Target, a polyketide cyclase/dehydrase from Hydrocarboniphaga: MTQQLIQLQHFFALPRERVFAYFVQHDNFGRLWWPAQCRWIKAAPNGDANGVGSVREIRVGLVRFEETTTEITPDSTIEYRVTRGGPFKNHVGRMRFSEVPGGTQLDYDIAFDCRWPLFGNFVSGVMHAAWLRGVNRAVDRLMSGDR

Starting minibinder: DEELERLLRELMRKIRESGFGEEDYERVSHDVAAVLREAEDLDEEVKREMKEIIKAFIEFFDQ

Predicted starting complex, target first:
Amino acid sequence: MTQQLIQLQHFFALPRERVFAYFVQHDNFGRLWWPAQCRWIKAAPNGDANGVGSVREIRVGLVRFEETTTEITPDSTIEYRVTRGGPFKNHVGRMRFSEVPGGTQLDYDIAFDCRWPLFGNFVSGVMHAAWLRGVNRAVDRLMSGDR
Amino acid sequence: DEELERLLRELMRKIRESGFGEEDYERVSHDVAAVLREAEDLDEEVKREMKEIIKAFIEFFDQ
């Protein structure tokens, strides 16, 4: 079992609070990975639709899995884990939002374990390509004033 | 395994058609050969799991 780590980055010419507020919402996060289907499943125990303990489902073809938000530091960090389904073990995503000159730096790490290390490395490259496609849509929506 | 190779080649073609740079394509093309070598000794059930994941990515890149 070999861990893969995908380190993704993007700069947004917007205040950190606004970038964070966009991505903490399951619907907006799901659009990042379009055409994957994202469906809200469950609110956090405190009733927050996007809070810690809330759950979304991701579906692409016959692959489907659930992601649970496991940590939020306001305006700073969102962590989620795959808690049901999916082809990999220990699948974790962590988004960090930092103030930098002119805007916000997003650092987004995705980690997972794969039984086949060369296949895992291949999947990591494919996921990076998928990110490059999806992040530009997020930029467009944020720059147009979508919440 | 001809089906695995076909699926991997199809995915690479879809990625290229999505307008990504030559660096991303070349990196993933190199990894295709590594995947095929890794798969030589794997059971059909394991290869089926790999194929399902690749098919999901093909659908992802197939607009």

The site is largely hydrophobic. A helical stretch of the target presents Leu118, Phe119, Phe122, Val126, Ala129 and Ala130, flanked by Trp116 at one end and Arg133 at the other. Nearby lie the target's Trp33, Trp34, Pro35 and a strand-and-loop segment from Val60 to Val63. The binder covers this surface with three helices.

All structures and outcomes here come from a predictive model, and real binding may differ. Each variant is built on and compared with the template, the best design up to that point.

## Aromatic positions

What happens when p.Phe20Lys, p.Glu26Ala, p.Phe60Tyr and p.Phe61Leu come together? The result is a large predicted loss, and the starting design remains the template.

In helix 3, binder Phe61 lies against the target's Val126, Ala129 and Ala130, whereas Leu61 only grazes target Arg133. Binder Lys20 keeps target Leu132 but gives up Ala129 and Arg133. Binder Tyr60 retains its packing around target Trp34, and position 26 makes no lasting contact either way. Lost hydrophobic cover is a plausible cause, though no single change can be blamed.

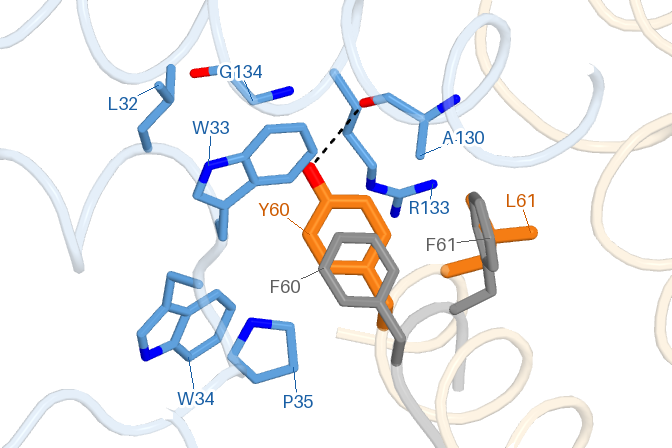
p.Phe60Tyr and p.Phe61Leu near target Trp34, Ala130 and Arg133, with old side chains gray, new ones orange and target residues blue. Only one of the repeated predictions is pictured each time, with dashes for its possible hydrogen bonds; the discussion ignores those that don't recur across predictions.

## An isomer in helix 1

Does p.Ile15Leu matter? Predicted binding is essentially unchanged, and the template stays.

Binder Ile15 rests on target Val126, while Leu15 only brushes Val126 and Ala129. Both side chains are hydrophobic and of equal size, and their exact branching seems unimportant here.

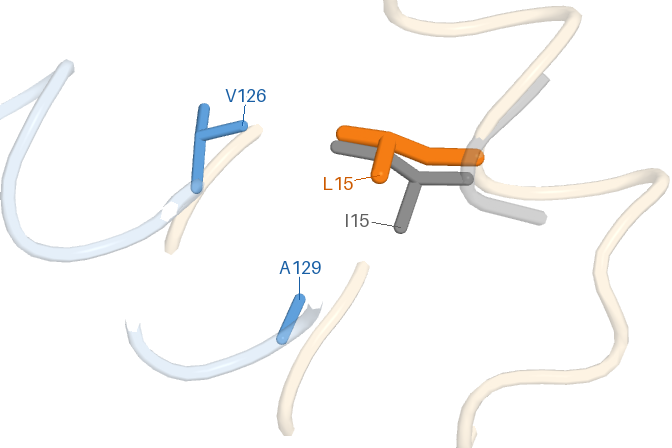
p.Ile15Leu beside target Val126 and Ala129.

## The first loop

What does p.Phe20Leu do? The modelled interaction gets stronger, and this variant becomes the template.

Binder Phe20 touches target Ala129, Leu132 and Arg133, of which Leu20 keeps only Leu132. Its neighbors adjust: binder Ile15 reaches target Ala129 and binder Asp24 reaches target Leu132, while binder Asp31 loses its hydrogen bond to target Asn121. A smaller side chain may let the helices settle better, but the contacts alone do not explain the gain.

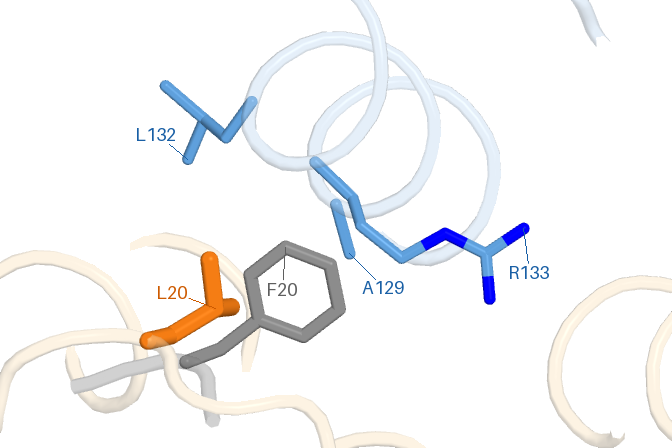
p.Phe20Leu with target Ala129, Leu132 and Arg133.

## Polarity in helix 3

How do p.Met50Gln and p.Glu52Ile fare as a pair? They bring a predicted gain, and both enter the template.

Binder Gln50 lies on target Trp116 and Phe119, as methionine does, since glutamine has similar reach despite its polar tip. Binder Ile52, like glutamate, only skims target Leu62 and Val63, although it removes a charge beside those hydrophobic residues. The bond from binder Asp31 to target Asn121 also returns. Which change is responsible remains open.

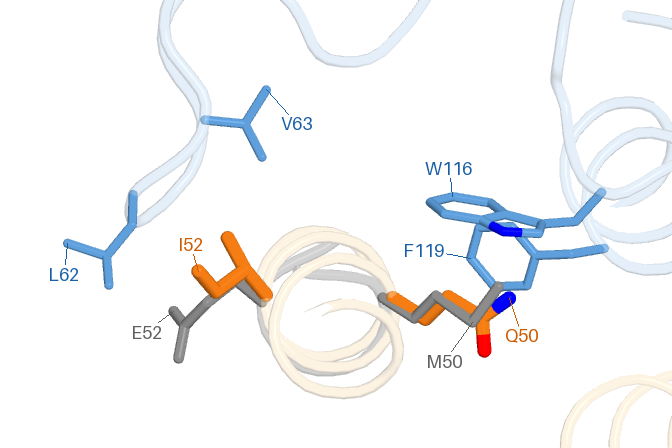
p.Met50Gln and p.Glu52Ile with target Trp116, Phe119, Leu62 and Val63.

## Position 61

What about p.Phe61Leu alone? Predicted binding is sharply reduced, so the template keeps Phe61.

The binder's ring spans target Val126, Ala129 and Ala130. Leucine packs only against Ala130, and a new backbone hydrogen bond to target Arg133 does not compensate. Alanines leave a shallow surface on a helix, which probably takes a broad side chain to cover. This change could account for much of the first variant's predicted loss.

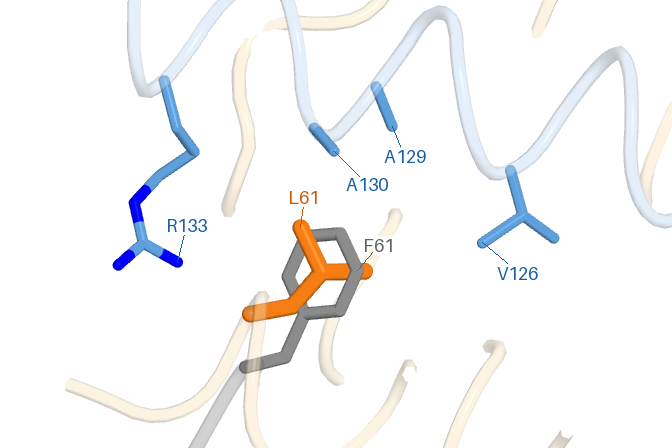
p.Phe61Leu against target Val126, Ala129, Ala130 and Arg133.

## Along helix 2 and beyond

What comes of combining p.Val28Ile, p.Asp31Arg, p.Ala34Glu and p.Val46Ser? The set is predicted to be helpful and is carried into the template.

Binder Ile28, one carbon larger than valine, adds target Val126 to its contacts with Phe122 and Gly125. Binder Arg31 lies along target Asn121 and Phe122, without aspartate's hydrogen bond. Binder Glu34 stays on target Leu118, and binder Ser46 on target Trp116. Fuller packing at 28 is a reasonable explanation, but the credit belongs to the group.

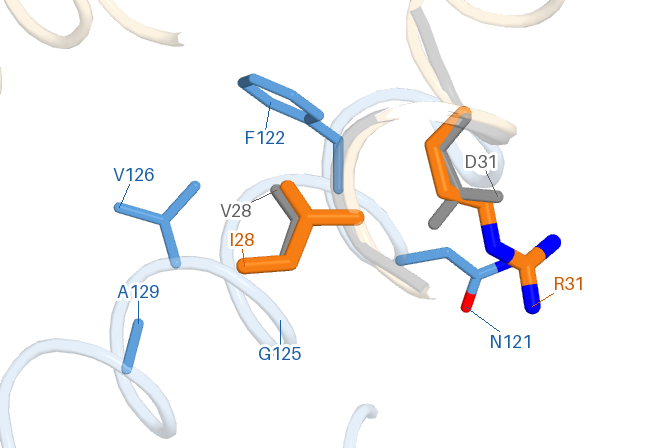
p.Val28Ile and p.Asp31Arg near target Asn121, Phe122, Gly125 and Val126.

## Toward the C-terminus

How does the binder respond to p.Gln50Ile, p.Ile53Met, p.Phe61Gln and p.Gln63Glu? The modelled interaction gets much weaker, and none is kept.

Binder Ile50 and Met53 hold the existing contacts, with Met53 also reaching target Trp116. Binder Gln61, however, leaves the target's Val126, Ala129 and Ala130, and binder Glu63 lets go of target Trp34 and Pro35. Even the unchanged binder Phe60 loses target Trp33 and Ala130. The end of helix 3 seems to come loose, consistent with the earlier cost of replacing Phe61.

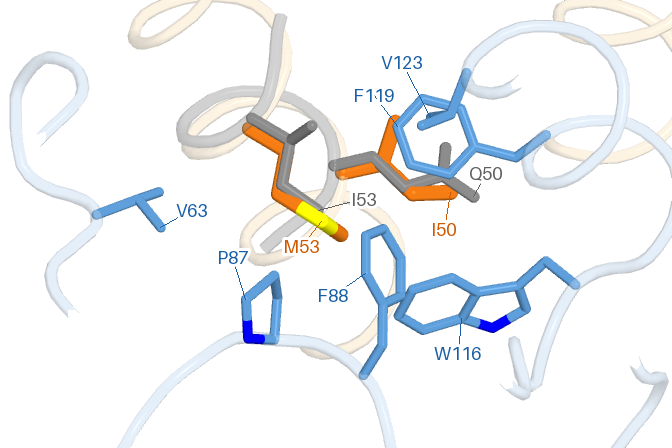
p.Ile53Met and p.Gln50Ile among target Pro87, Phe88, Trp116 and Phe119.

## Moving charges around

Where do p.Ser18Glu, p.Glu38Phe, p.Ser46Glu and p.Ile52Leu lead? They give a predicted loss, and the template stands.

Binder Glu18 gains a salt bridge to target Arg133, binder Glu46 a hydrogen bond to target Trp116, and binder Leu52 contact with target Val63. Against that, binder Glu38 hydrogen-bonds to the backbone of target Leu118 and Phe119, while Phe38 merely packs on Leu118. Backbone NH groups at the start of a helix lack partners within it, and a carboxylate can cap them. Losing such a cap may outweigh the additions, though this variant does not isolate it.

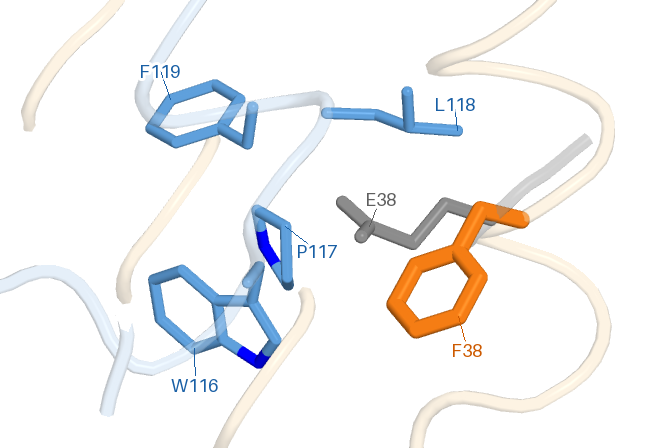
p.Glu38Phe beside target Trp116, Pro117, Leu118 and Phe119.

## Position 56

What is the effect of p.Ala56Gln? It is predicted to be very harmful, and alanine stays.

The methyl group of binder Ala56 nestles against target Val60 and Val63. Glutamine loses both and touches target Leu62 instead. Distant contacts shift too, with binder Leu11 moving from target Phe122 to Phe119. The likely reading is that a longer, polar side chain does not fit and displaces the binder.

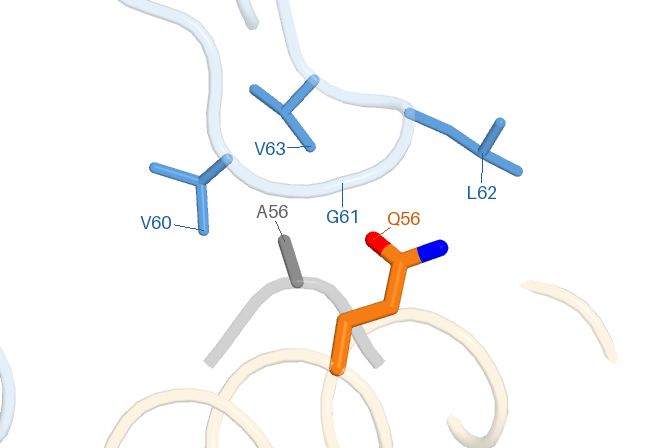
p.Ala56Gln facing target Val60, Gly61, Leu62 and Val63.

## The middle of helix 2

Does one more carbon, through p.Val35Leu, make a difference? Predicted binding is reduced, so valine is retained.

Binder Val35 sits against target Phe119 and Phe122. Leucine keeps both and adds target Leu118, but binder Glu34 loses its own contact with Leu118. Valine may already fill the space, so that extra bulk disturbs a neighbor.

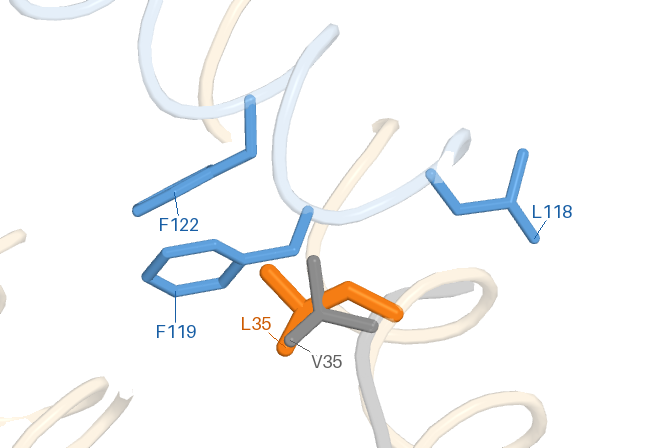
p.Val35Leu with target Leu118, Phe119 and Phe122.

## A ring added, a ring removed

What follows from p.Glu38Phe with p.Phe57Gln? A large predicted loss follows, and the template is unaltered.

Binder Phe38 again forfeits the bonds to the target's backbone and the contact with Trp116. Binder Phe57 covers target Val123, Val126 and Met127, whereas Gln57 bonds to the backbone of Val123 but no longer reaches Met127. A polar amide is probably a poor substitute for a ring on this oily patch, although the two changes cannot be separated.

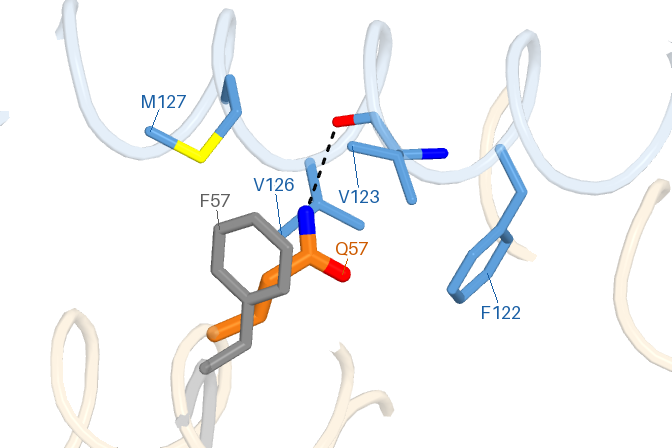
p.Phe57Gln near target Val123, Val126 and Met127.

## Phenylalanines and acids

How do p.Ile15Phe, p.Glu49Phe, p.Phe60Glu and p.Phe61Asp play out? The modelled interaction becomes far weaker, and all are dropped.

Binder Phe60 packs among target Trp33, Trp34, Pro35, Ala130 and Arg133, but Glu60 keeps only Trp34. Binder Asp61 abandons the target's Val126, Ala129 and Ala130 for Pro35. Binder Phe15 gains target Ala129, and binder Phe49 trades a salt bridge with target Arg115 for packing on Pro87. Burying carboxylates on a hydrophobic surface is costly, which makes positions 60 and 61 the leading suspects.

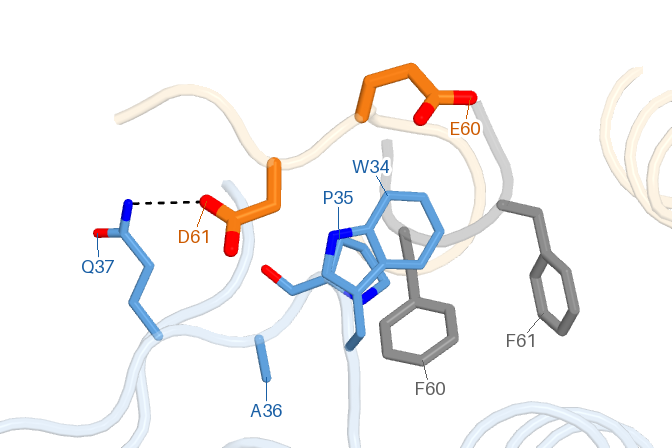
p.Phe60Glu and p.Phe61Asp near target Trp34, Pro35 and Ala36, with the old binder laid onto the new pose.

## Positions 50 and 56

What do p.Gln50Asn and p.Ala56Lys produce? Predicted binding falls steeply, and neither is adopted.

The model cannot place this variant reliably, so its contacts are unknown. In the template, binder Gln50 lies on target Trp116 and Phe119, and binder Ala56 on target Val60 and Val63. A long, charged lysine plausibly fits as badly as glutamine at 56, but the shorter Asn50 may also contribute.

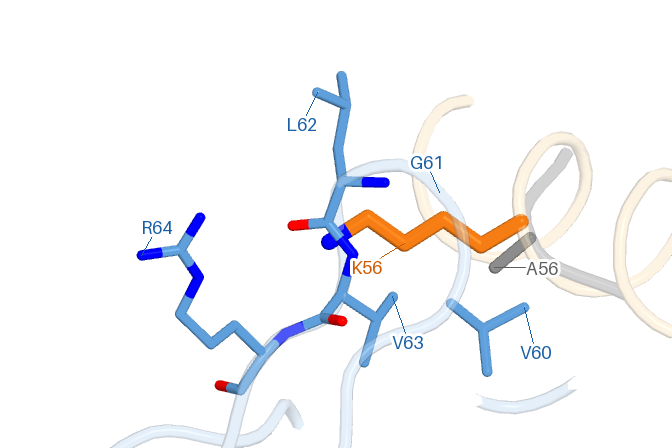
p.Ala56Lys beside target Val60, Leu62 and Val63, with the variant laid onto the template's pose.

## The flank of helix 2

Do p.Glu34Asp and p.Arg37Tyr alter anything? They are predicted to be harmless but bring no clear gain, so the template stays.

Binder Asp34 touches target Leu118 just as glutamate does. Binder Arg37 only grazes that leucine, and Tyr37 finds no lasting partner. Both positions appear to be at the rim, where side chains can turn toward water.

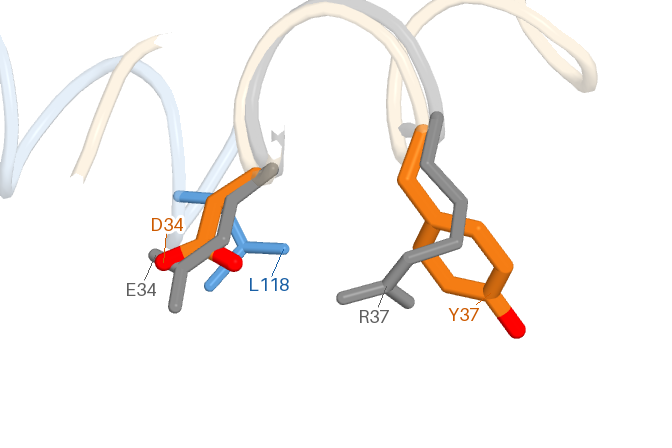
p.Glu34Asp and p.Arg37Tyr near target Leu118.

## Position 31

What does p.Arg31Ser do to the complex? The modelled interaction is about as strong as before, and arginine remains.

Binder Ser31 gives up target Asn121 but still touches Phe122, as binder Val32 now does too. Arginine's length and charge thus seem dispensable, despite its place in an earlier predicted gain.

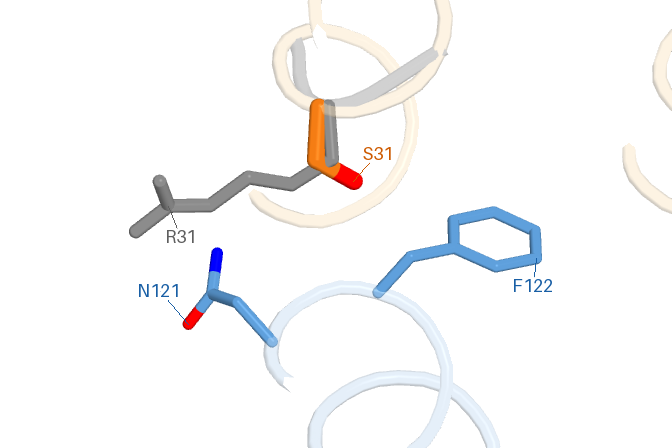
p.Arg31Ser with target Asn121 and Phe122.

## Smaller side chains

And p.Leu20Val with p.Ser46Ala? Predicted binding is effectively unchanged, leaving the template in place.

In this template, binder Leu20 rests on target Ala129, which Val20 barely reaches. Binder Ala46 meets target Trp116 as serine does. Neither snug packing at 20 nor a hydroxyl at 46 appears necessary.

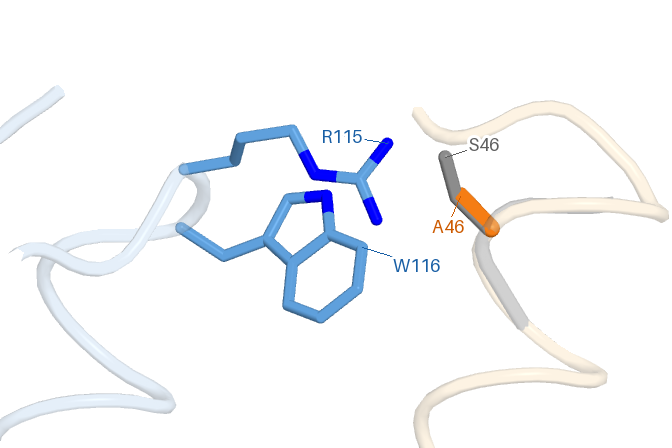
p.Ser46Ala beside target Arg115 and Trp116.

## What the target asks of a binder

The best design overall carries p.Phe20Leu, p.Val28Ile, p.Asp31Arg, p.Ala34Glu, p.Val46Ser, p.Met50Gln and p.Glu52Ile. Its predicted binding is greatly improved over the start, and its interface is modelled with confidence.

Its sequence is: DEELERLLRELMRKIRESGLGEEDYERISHRVAEVLREAEDLDEESKREQKIIIKAFIEFFDQ

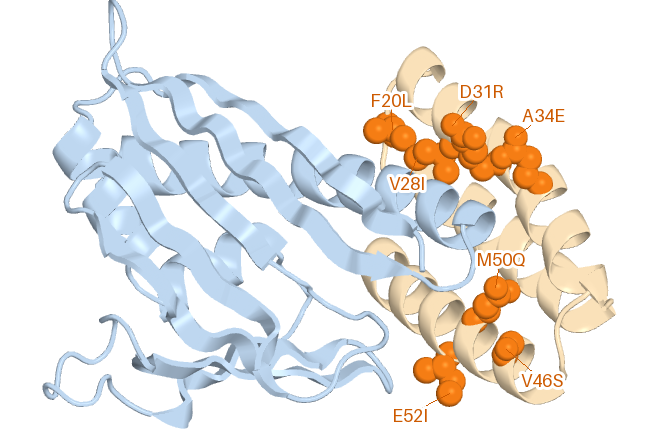
The final complex, with the target pale blue, the binder pale orange and side chains that differ from the start as orange spheres.

The predictions favor an aromatic face on binder helix 3. The clearest case is Phe61, over target Val126, Ala129 and Ala130. Binder Phe57 and Phe60 also appear to carry the interface, though they are replaced only alongside other changes. Around these rings, the binder's helix 1 and Ile28 cover target Phe122 and Val126, while binder Ile53 and Ile54 cover target Phe119.

The predictions also favor a close fit: alanine at binder position 56, valine at 35, and leucine or valine over phenylalanine at 20. Binder Glu38 looks worth keeping for its bonds to the backbone of target Leu118 and Phe119, although that evidence too comes from combined changes. Binder positions 15, 31, 34, 37 and 46 accept some substitution with little predicted effect.

The things to avoid, by these predictions, are smaller or polar replacements for the helix 3 rings, added bulk at 35 or 56, and giving up core packing or backbone hydrogen bonds in exchange for contacts at the rim.